Residue replacements in a nanobody designed against a bacterial carrier domain

The target, a carrier domain-containing protein from Streptomycetaceae: MSPVQSILRSALTAKFEVPGSAIVPEASLESLGLDSLSLAELALILQEELGVKVEEHETAGSTTVGELSRVLLAKCATATAGAQ

The starting nanobody: EVQLVESGGGLVQPGGSLRLSCAASGFTISDYVMAWFRQAPGKEREGVSGIVVSSGRAYYADSVKGRFTISSDNAKNTVYLQMNSLRPEDTAVYYCARIDFVFSSGDNDVEKYYWGKGTLVTVSS

Folding the sequences together gives this model.
Amino acid sequence: MSPVQSILRSALTAKFEVPGSAIVPEASLESLGLDSLSLAELALILQEELGVKVEEHETAGSTTVGELSRVLLAKCATATAGAQ
Amino acid sequence: EVQLVESGGGLVQPGGSLRLSCAASGFTISDYVMAWFRQAPGKEREGVSGIVVSSGRAYYADSVKGRFTISSDNAKNTVYLQMNSLRPEDTAVYYCARIDFVFSSGDNDVEKYYWGKGTLVTVSS
Repeated sequence: MSPVQSILRSALTAKFEVPGSAIVPEASLESLGLDSLSLAELALILQEELGVKVEEHETAGSTTVGELSRVLLAKCATATAGAQ
Repeated sequence: EVQLVESGGGLVQPGGSLRLSCAASGFTISDYVMAWFRQAPGKEREGVSGIVVSSGRAYYADSVKGRFTISSDNAKNTVYLQMNSLRPEDTAVYYCARIDFVFSSGDNDVEKYYWGKGTLVTVSS
């Protein structure tokens, strides 16, 4: 199991109380009920837990779970100690 | 059937350039993260570069930033790695990969890598 999958799902379910059944690749973050403050908090959580820089535009409300997952996977695959 | 076929490896002197190709079949690369990894003798396989093909966003390991460029040609279903200013420490077998984030319903998400067979790059004077 990739840490990306675990961390993203856990953040959405535990921190933002998104039902696990709603977390599908085509769902946009705004459709899951995240407002602009929640989107900013999500980026910080992901950055802290994954150890990669997460840019604000990468967690825009129109971003889907699938798209965000792909960005995080690519960042983590090329990560070296805090440089990405 | 998912297949990834790398080509373009070879022997090159320090400071030289090579362009690797990864021809994909059995799927459309535009839906995936495509990446290059490398494994030098006695070392673990490490990520070199990745691209989110749908957006064109590219990422690089610090050791290759400014020297390597990942790109894709969606019409040819092919990913490239342009390697410039090559150094002896770049010597490795280079692997193309497709990285899946497969949502398998409910709470059993799966990350899976599909690997090519690799192409050898040797940088030596």

The site was largely helical, taking in target Q5 and R9, the loop around I23, and the helix running through R70, L73 and A74. Nanobody V33 in CDR1 and V52 and Y59 in CDR2 lay along that helix, while CDR3 reached from L73 across to R9 and the loop. All structures and binding effects here were inferred by computation, and none was observed in an experiment. Both chains are numbered sequentially, without an antibody numbering scheme. Each mutant was built from and compared with the parent, meaning the best design up to that point.

1. V52→Y/D109→Q/E111→T ranked far worse than the parent, with no reliable pose. Nanobody V52 had packed on target R70 and V71, D109 had formed a salt bridge with R9, and E111 had hydrogen-bonded to S2. The mutant added bulk in CDR2 and removed two negative charges from CDR3, and any of these changes could have been responsible.

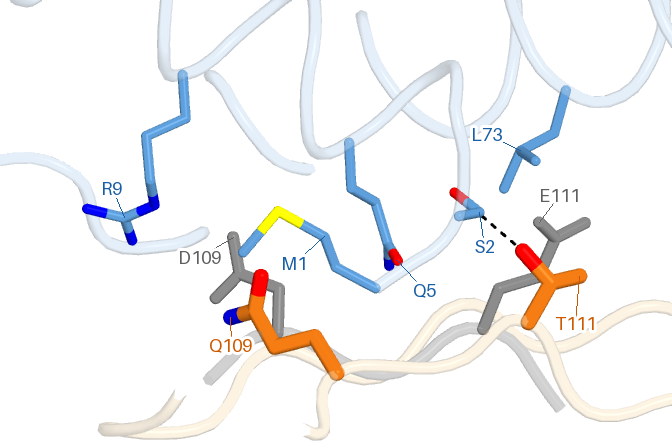
E111→T and D109→Q near target S2, Q5, R9 and L73, with old side chains in gray, new ones in orange and target residues in blue. In every panel, a dashed line is a polar contact in that particular model; the text follows the consensus of the predictions, so the two can differ.

2. V33→I was predicted to be strongly deleterious, and the complex could no longer be placed with confidence. The CDR1 valine had rested against target R70 and A74. Isoleucine is only one methylene group larger, which suggests there was very little spare room against this helix.

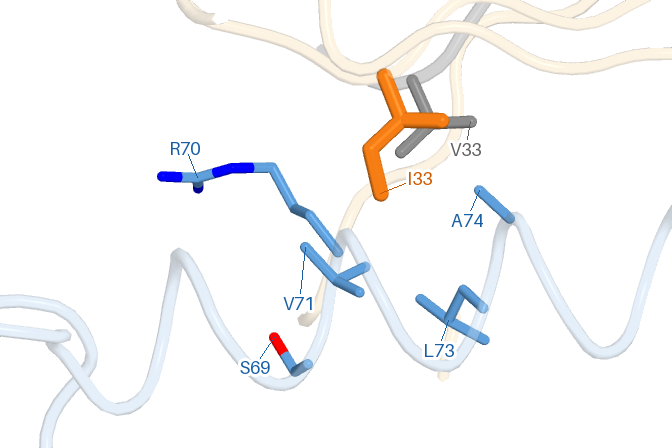
V33→I beside target R70, L73 and A74.

3. V33→I/Y59→W/D109→R also ranked far worse and gave no dependable pose. Tryptophan replaced a CDR2 tyrosine that hydrogen-bonded to target E58 and packed on A74 and K75, while arginine reversed the charge facing target R9. Since V33→I had been so costly alone, little could be learned about the other two replacements.

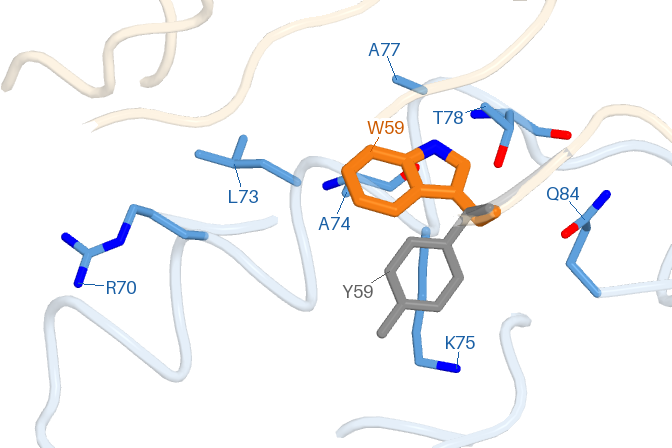
Y59→W near target A74, K75 and T78, with the mutant laid onto the parent's pose.

4. V102→P was predicted to be neutral. This CDR3 position only grazed target Q5 as either valine or proline, and the loop apparently tolerated the more rigid residue. The salt bridge from nanobody D109 to target R9 disappeared with no evident net cost. The parent was kept.

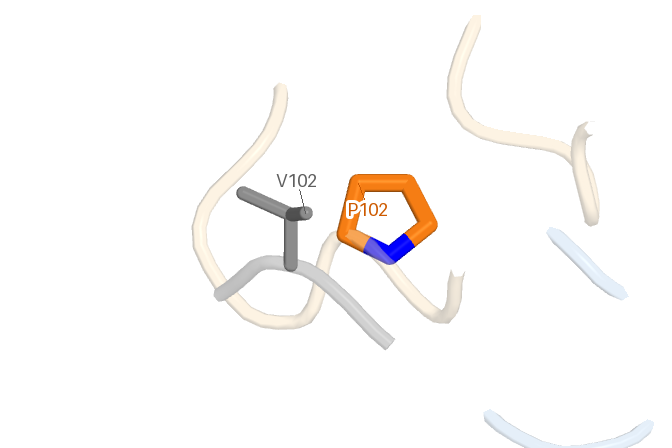
V102→P, with no target residue close enough to be drawn.

5. With V110→G, the modelled interaction got stronger. The valine's backbone had hydrogen-bonded to target Q5, which the glycine merely brushed. Elsewhere in CDR3, however, F101 gained packing on target P25 and G66, and D109 on R9, although F103 lost V24. Glycine's backbone freedom may have let the loop settle into a better fit. This mutant became the parent.

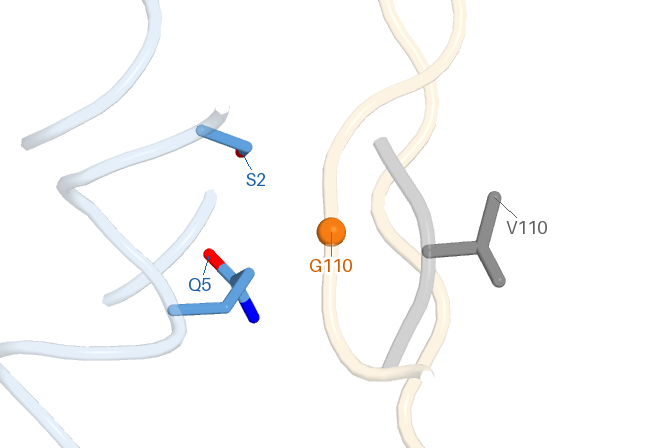
V110→G beside target S2 and Q5.

6. D107→G left the ranking about where it was. Neither the aspartate nor the glycine kept a steady contact with the target, consistent with a stretch of CDR3 whose side chain contributed little. The replacement was not carried into the next mutant.

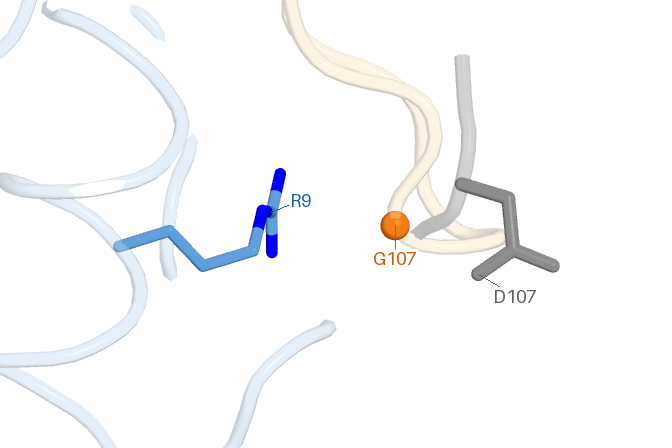
D107→G with target R9.

7. I99→Y made the modelled interaction much weaker, and no trustworthy pose emerged. The isoleucine, at the start of CDR3, had packed on target L73, one aliphatic side chain against another. A long, rigid aromatic ring with a polar tip probably did not fit the same space.

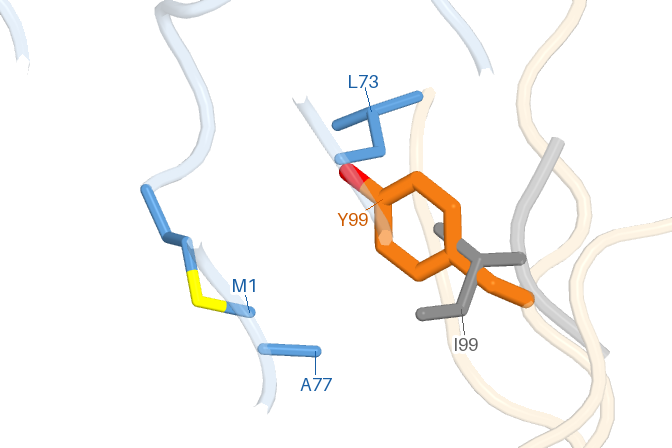
I99→Y near target L73 and A77.

8. V53→G/R57→E/S104→D ranked worse. In this parent, nanobody R57 only skimmed target H57, E58 and V71. The new glutamate hydrogen-bonded to H57 but sat close to the like charge of E58, a plausible penalty. Position 53 had no steady contact before or after, and position 104 kept its backbone hydrogen bond to target R9. Nanobody E111 also lost a hydrogen bond to the Q5 backbone, so no single cause could be assigned.

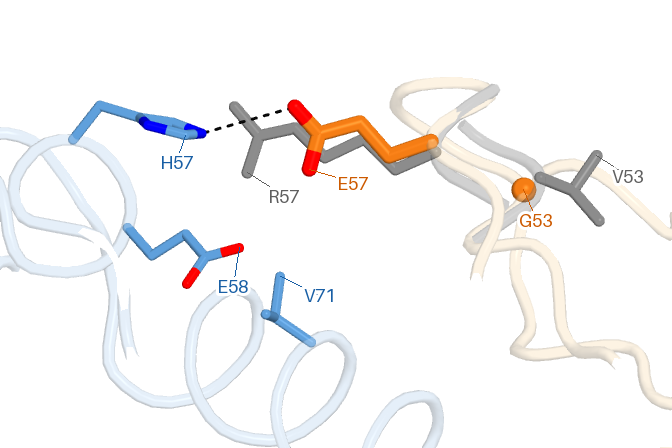
R57→E and V53→G near target H57, E58 and V71.

9. For F103→M/S104→M/E111→L, the prediction was strongly deleterious, with no credible pose. In the parent's CDR3, F103 had packed among target Q5, R9, I23 and V65, and the S104 backbone had hydrogen-bonded to R9. E111 had packed on V4, Q5 and L73 and bonded to the Q5 backbone. Methionine lacks the broad face of a ring and leucine's side chain cannot hydrogen-bond, so either loss might have mattered.

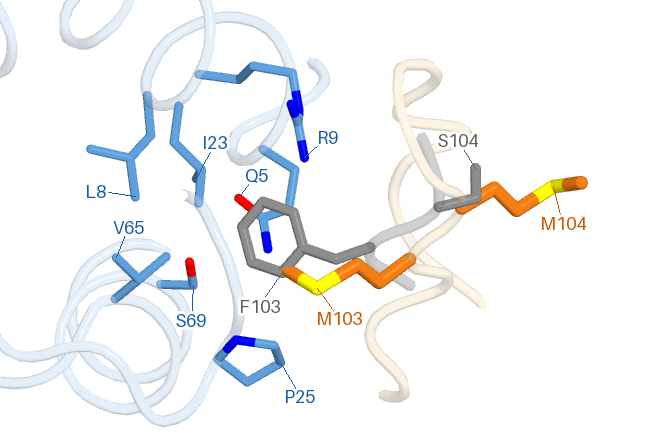
F103→M and S104→M near target Q5, R9, I23 and V65.

10. G50→S was predicted to be beneficial. The CDR2 glycine had made only glancing contact with target T78, whereas serine packed on A74 and hydrogen-bonded to its backbone. A small hydroxyl side chain seemed to fill a gap beside the helix, outweighing the loss of the bond from nanobody E111 to the Q5 backbone. The new parent carried both G50→S and V110→G.

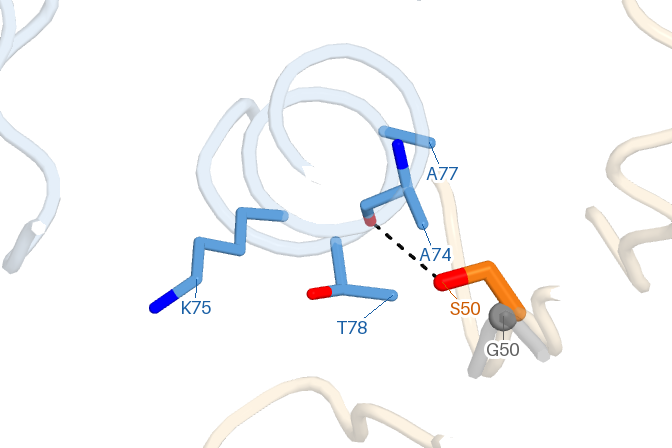
G50→S beside target A74, K75, A77 and T78.

11. The modelled interaction got much weaker with V52→M/Y59→M/S105→R. Both CDR2 methionines kept the packing partners of the residues they replaced, and M52 added target A74. In CDR3, R105 just reached S21, where serine had made no steady contact. Nanobody R57 came close to the like charge of target K75, and E111 lost its hydrogen bond to S2. These small changes did not clearly explain so large a drop.

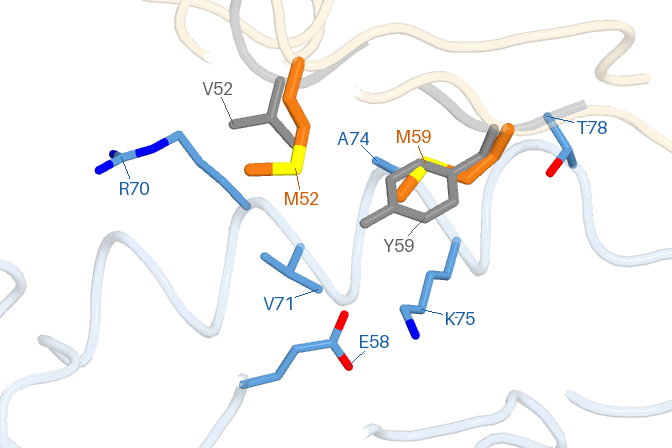
Y59→M and V52→M near target R70, V71, A74 and K75.

12. I99→P ranked worse, even though proline still packed on target L73 as isoleucine had. The contacts therefore offered no explanation. Proline may have constrained the base of CDR3 or filled the space less well, and together with the tyrosine result this suggested that isoleucine's particular shape mattered.

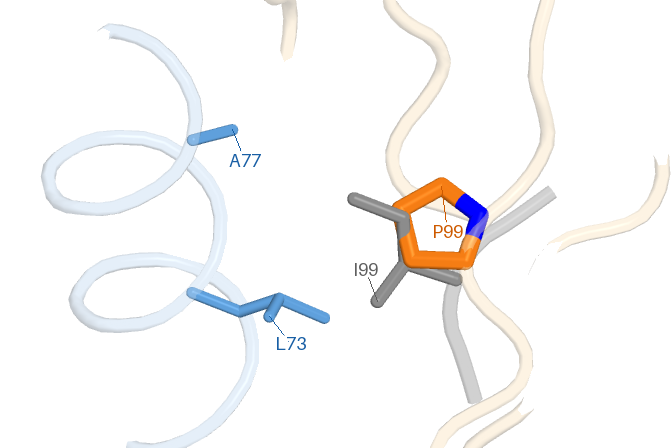
I99→P beside target L73 and A77.

13. S104→D/S105→Q/D107→G ranked better. The replaced CDR3 residues themselves hardly engaged the target: position 104 gave up its backbone hydrogen bond to R9, Q105 lightly touched S21, and position 107 lost a faint contact with M1. The notable change was at nanobody E111, which left target S2, packed on P3 and hydrogen-bonded to the backbone of V4 and Q5. A reshaped loop may have seated it better. D107→G had been neutral in an earlier parent and S104→D had been part of a poorer mutant, so none of the three could be credited alone. All passed into the new parent.

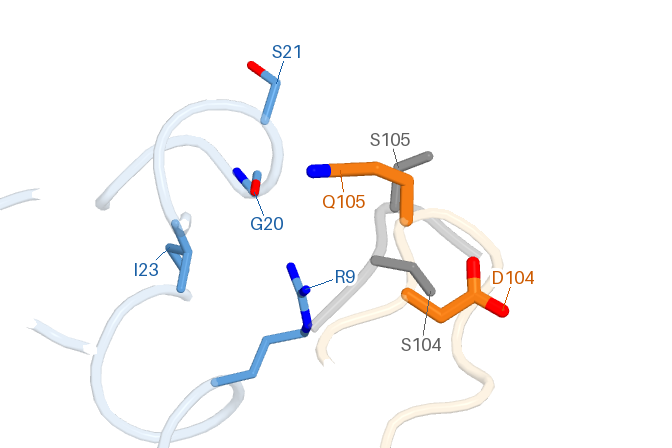
S104→D and S105→Q near target R9, S21 and I23.

14. E111→V was predicted to be highly deleterious. Valine packed on target S2 and L73 but lost the glutamate's packing on P3, V4 and Q5 and both backbone hydrogen bonds. Backbone NH groups in the first turn of a helix lack partners, and a carboxylate can cap them as valine cannot, which probably explained much of the drop. Nanobody F103 also slipped from target L8 and R9 onto P25, which F101 no longer contacted.

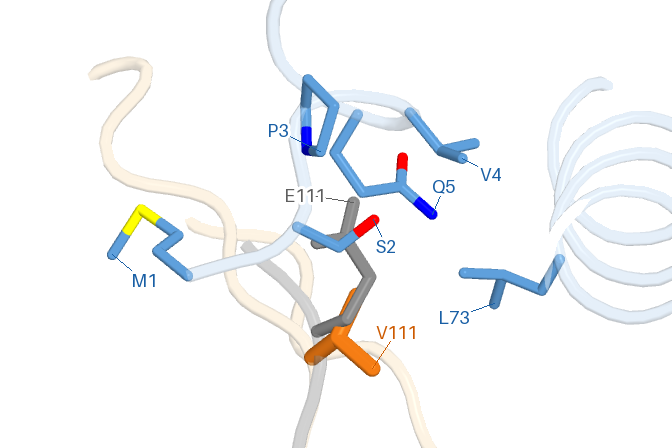
E111→V near target S2, P3, V4, Q5 and L73.

15. With I99→M/D109→F/E111→R, the modelled interaction became far weaker and the pose shifted. Nanobody M99 kept target L73 and added A77, but F109 had no steady contact where aspartate had packed on Q5 and paired with R9. R111 left the start of the helix and only grazed L73, C76 and Q84. Nanobody V33 picked up L73, while F101 lost P25, G66 and R70. Removing both acidic residues likely unseated CDR3, though a role for the methionine could not be excluded.

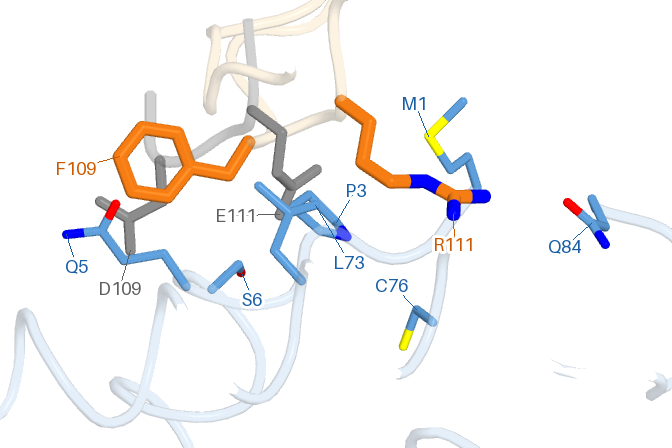
E111→R and D109→F near target P3, Q5, L73, C76 and Q84.

16. S50→R ranked far below the parent and yielded no confident placement. Serine had packed on target A74 and bonded to its backbone. With glycine tolerated and serine preferred, this CDR2 position seemed to have room for only a small residue, making a long, charged arginine hard to accommodate.

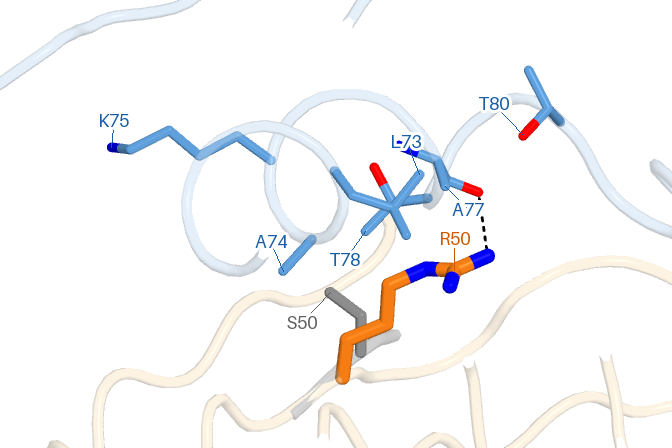
S50→R near target A74, K75, A77 and T78.

17. Y59→R was predicted to be severely deleterious, again leaving the pose unresolved. The CDR2 tyrosine had packed on target A74 and K75. Arginine removed the aromatic surface and would have brought a positive charge next to the lysine, and either could have disrupted this part of the interface.

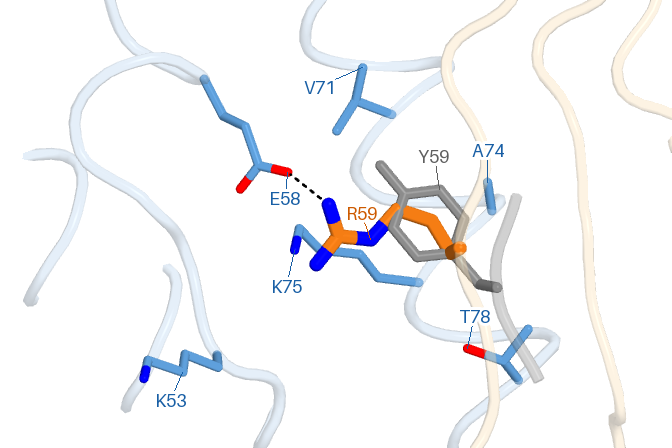
Y59→R near target E58, A74, K75 and T78.

The best design overall was mutant 13, which carried G50→S/S104→D/S105→Q/D107→G/V110→G. It ranked far better than the starting nanobody, and its interface was predicted with confidence.

Its sequence: EVQLVESGGGLVQPGGSLRLSCAASGFTISDYVMAWFRQAPGKEREGVSSIVVSSGRAYYADSVKGRFTISSDNAKNTVYLQMNSLRPEDTAVYYCARIDFVFDQGGNDGEKYYWGKGTLVTVSS

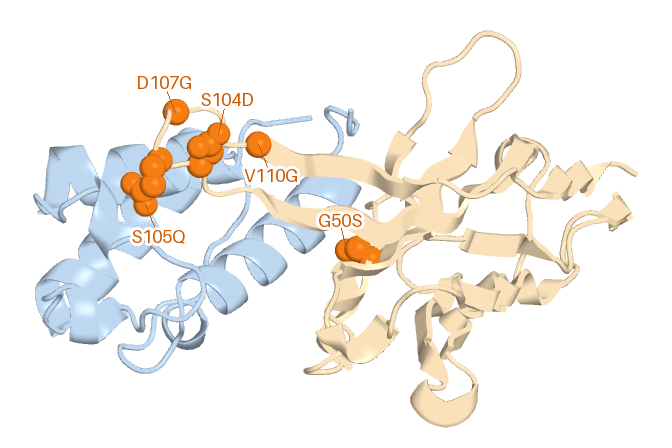
The whole final complex, with the target in pale blue, the nanobody in pale orange and the side chains that differ from the start as orange spheres.

Along the target helix from R70 to A77, the predictions favored a close fit with modest side chains: nanobody V33 on R70 and A74, V52 on R70 and V71, I99 on L73, and a small hydrogen-bonding S50 at A74. Aromatic residues flanked these, with Y59 on A74 and K75 and framework F37 on A77. Extra bulk at 33, 50 or 99, proline at 99 and arginine at 59 were all disfavored as single replacements.

In CDR3, the favored design spread F101 over target Q5, P25, G66, S69, R70 and L73, and placed F103 among Q5, L8, R9, I23 and V65, although neither ring was tested alone. It also offered two acidic residues: E111 at the backbone of V4 and Q5, and D109 at R9. The case for E111 was firmer, since D109 was only replaced in combinations and one neutral mutant had lost its salt bridge. Overall, the predictions favored keeping these anchors, avoiding like charges near target E58 and K75, and making changes in the lightly contacting parts of CDR3, such as glycine at 110, that appeared to help the anchors settle.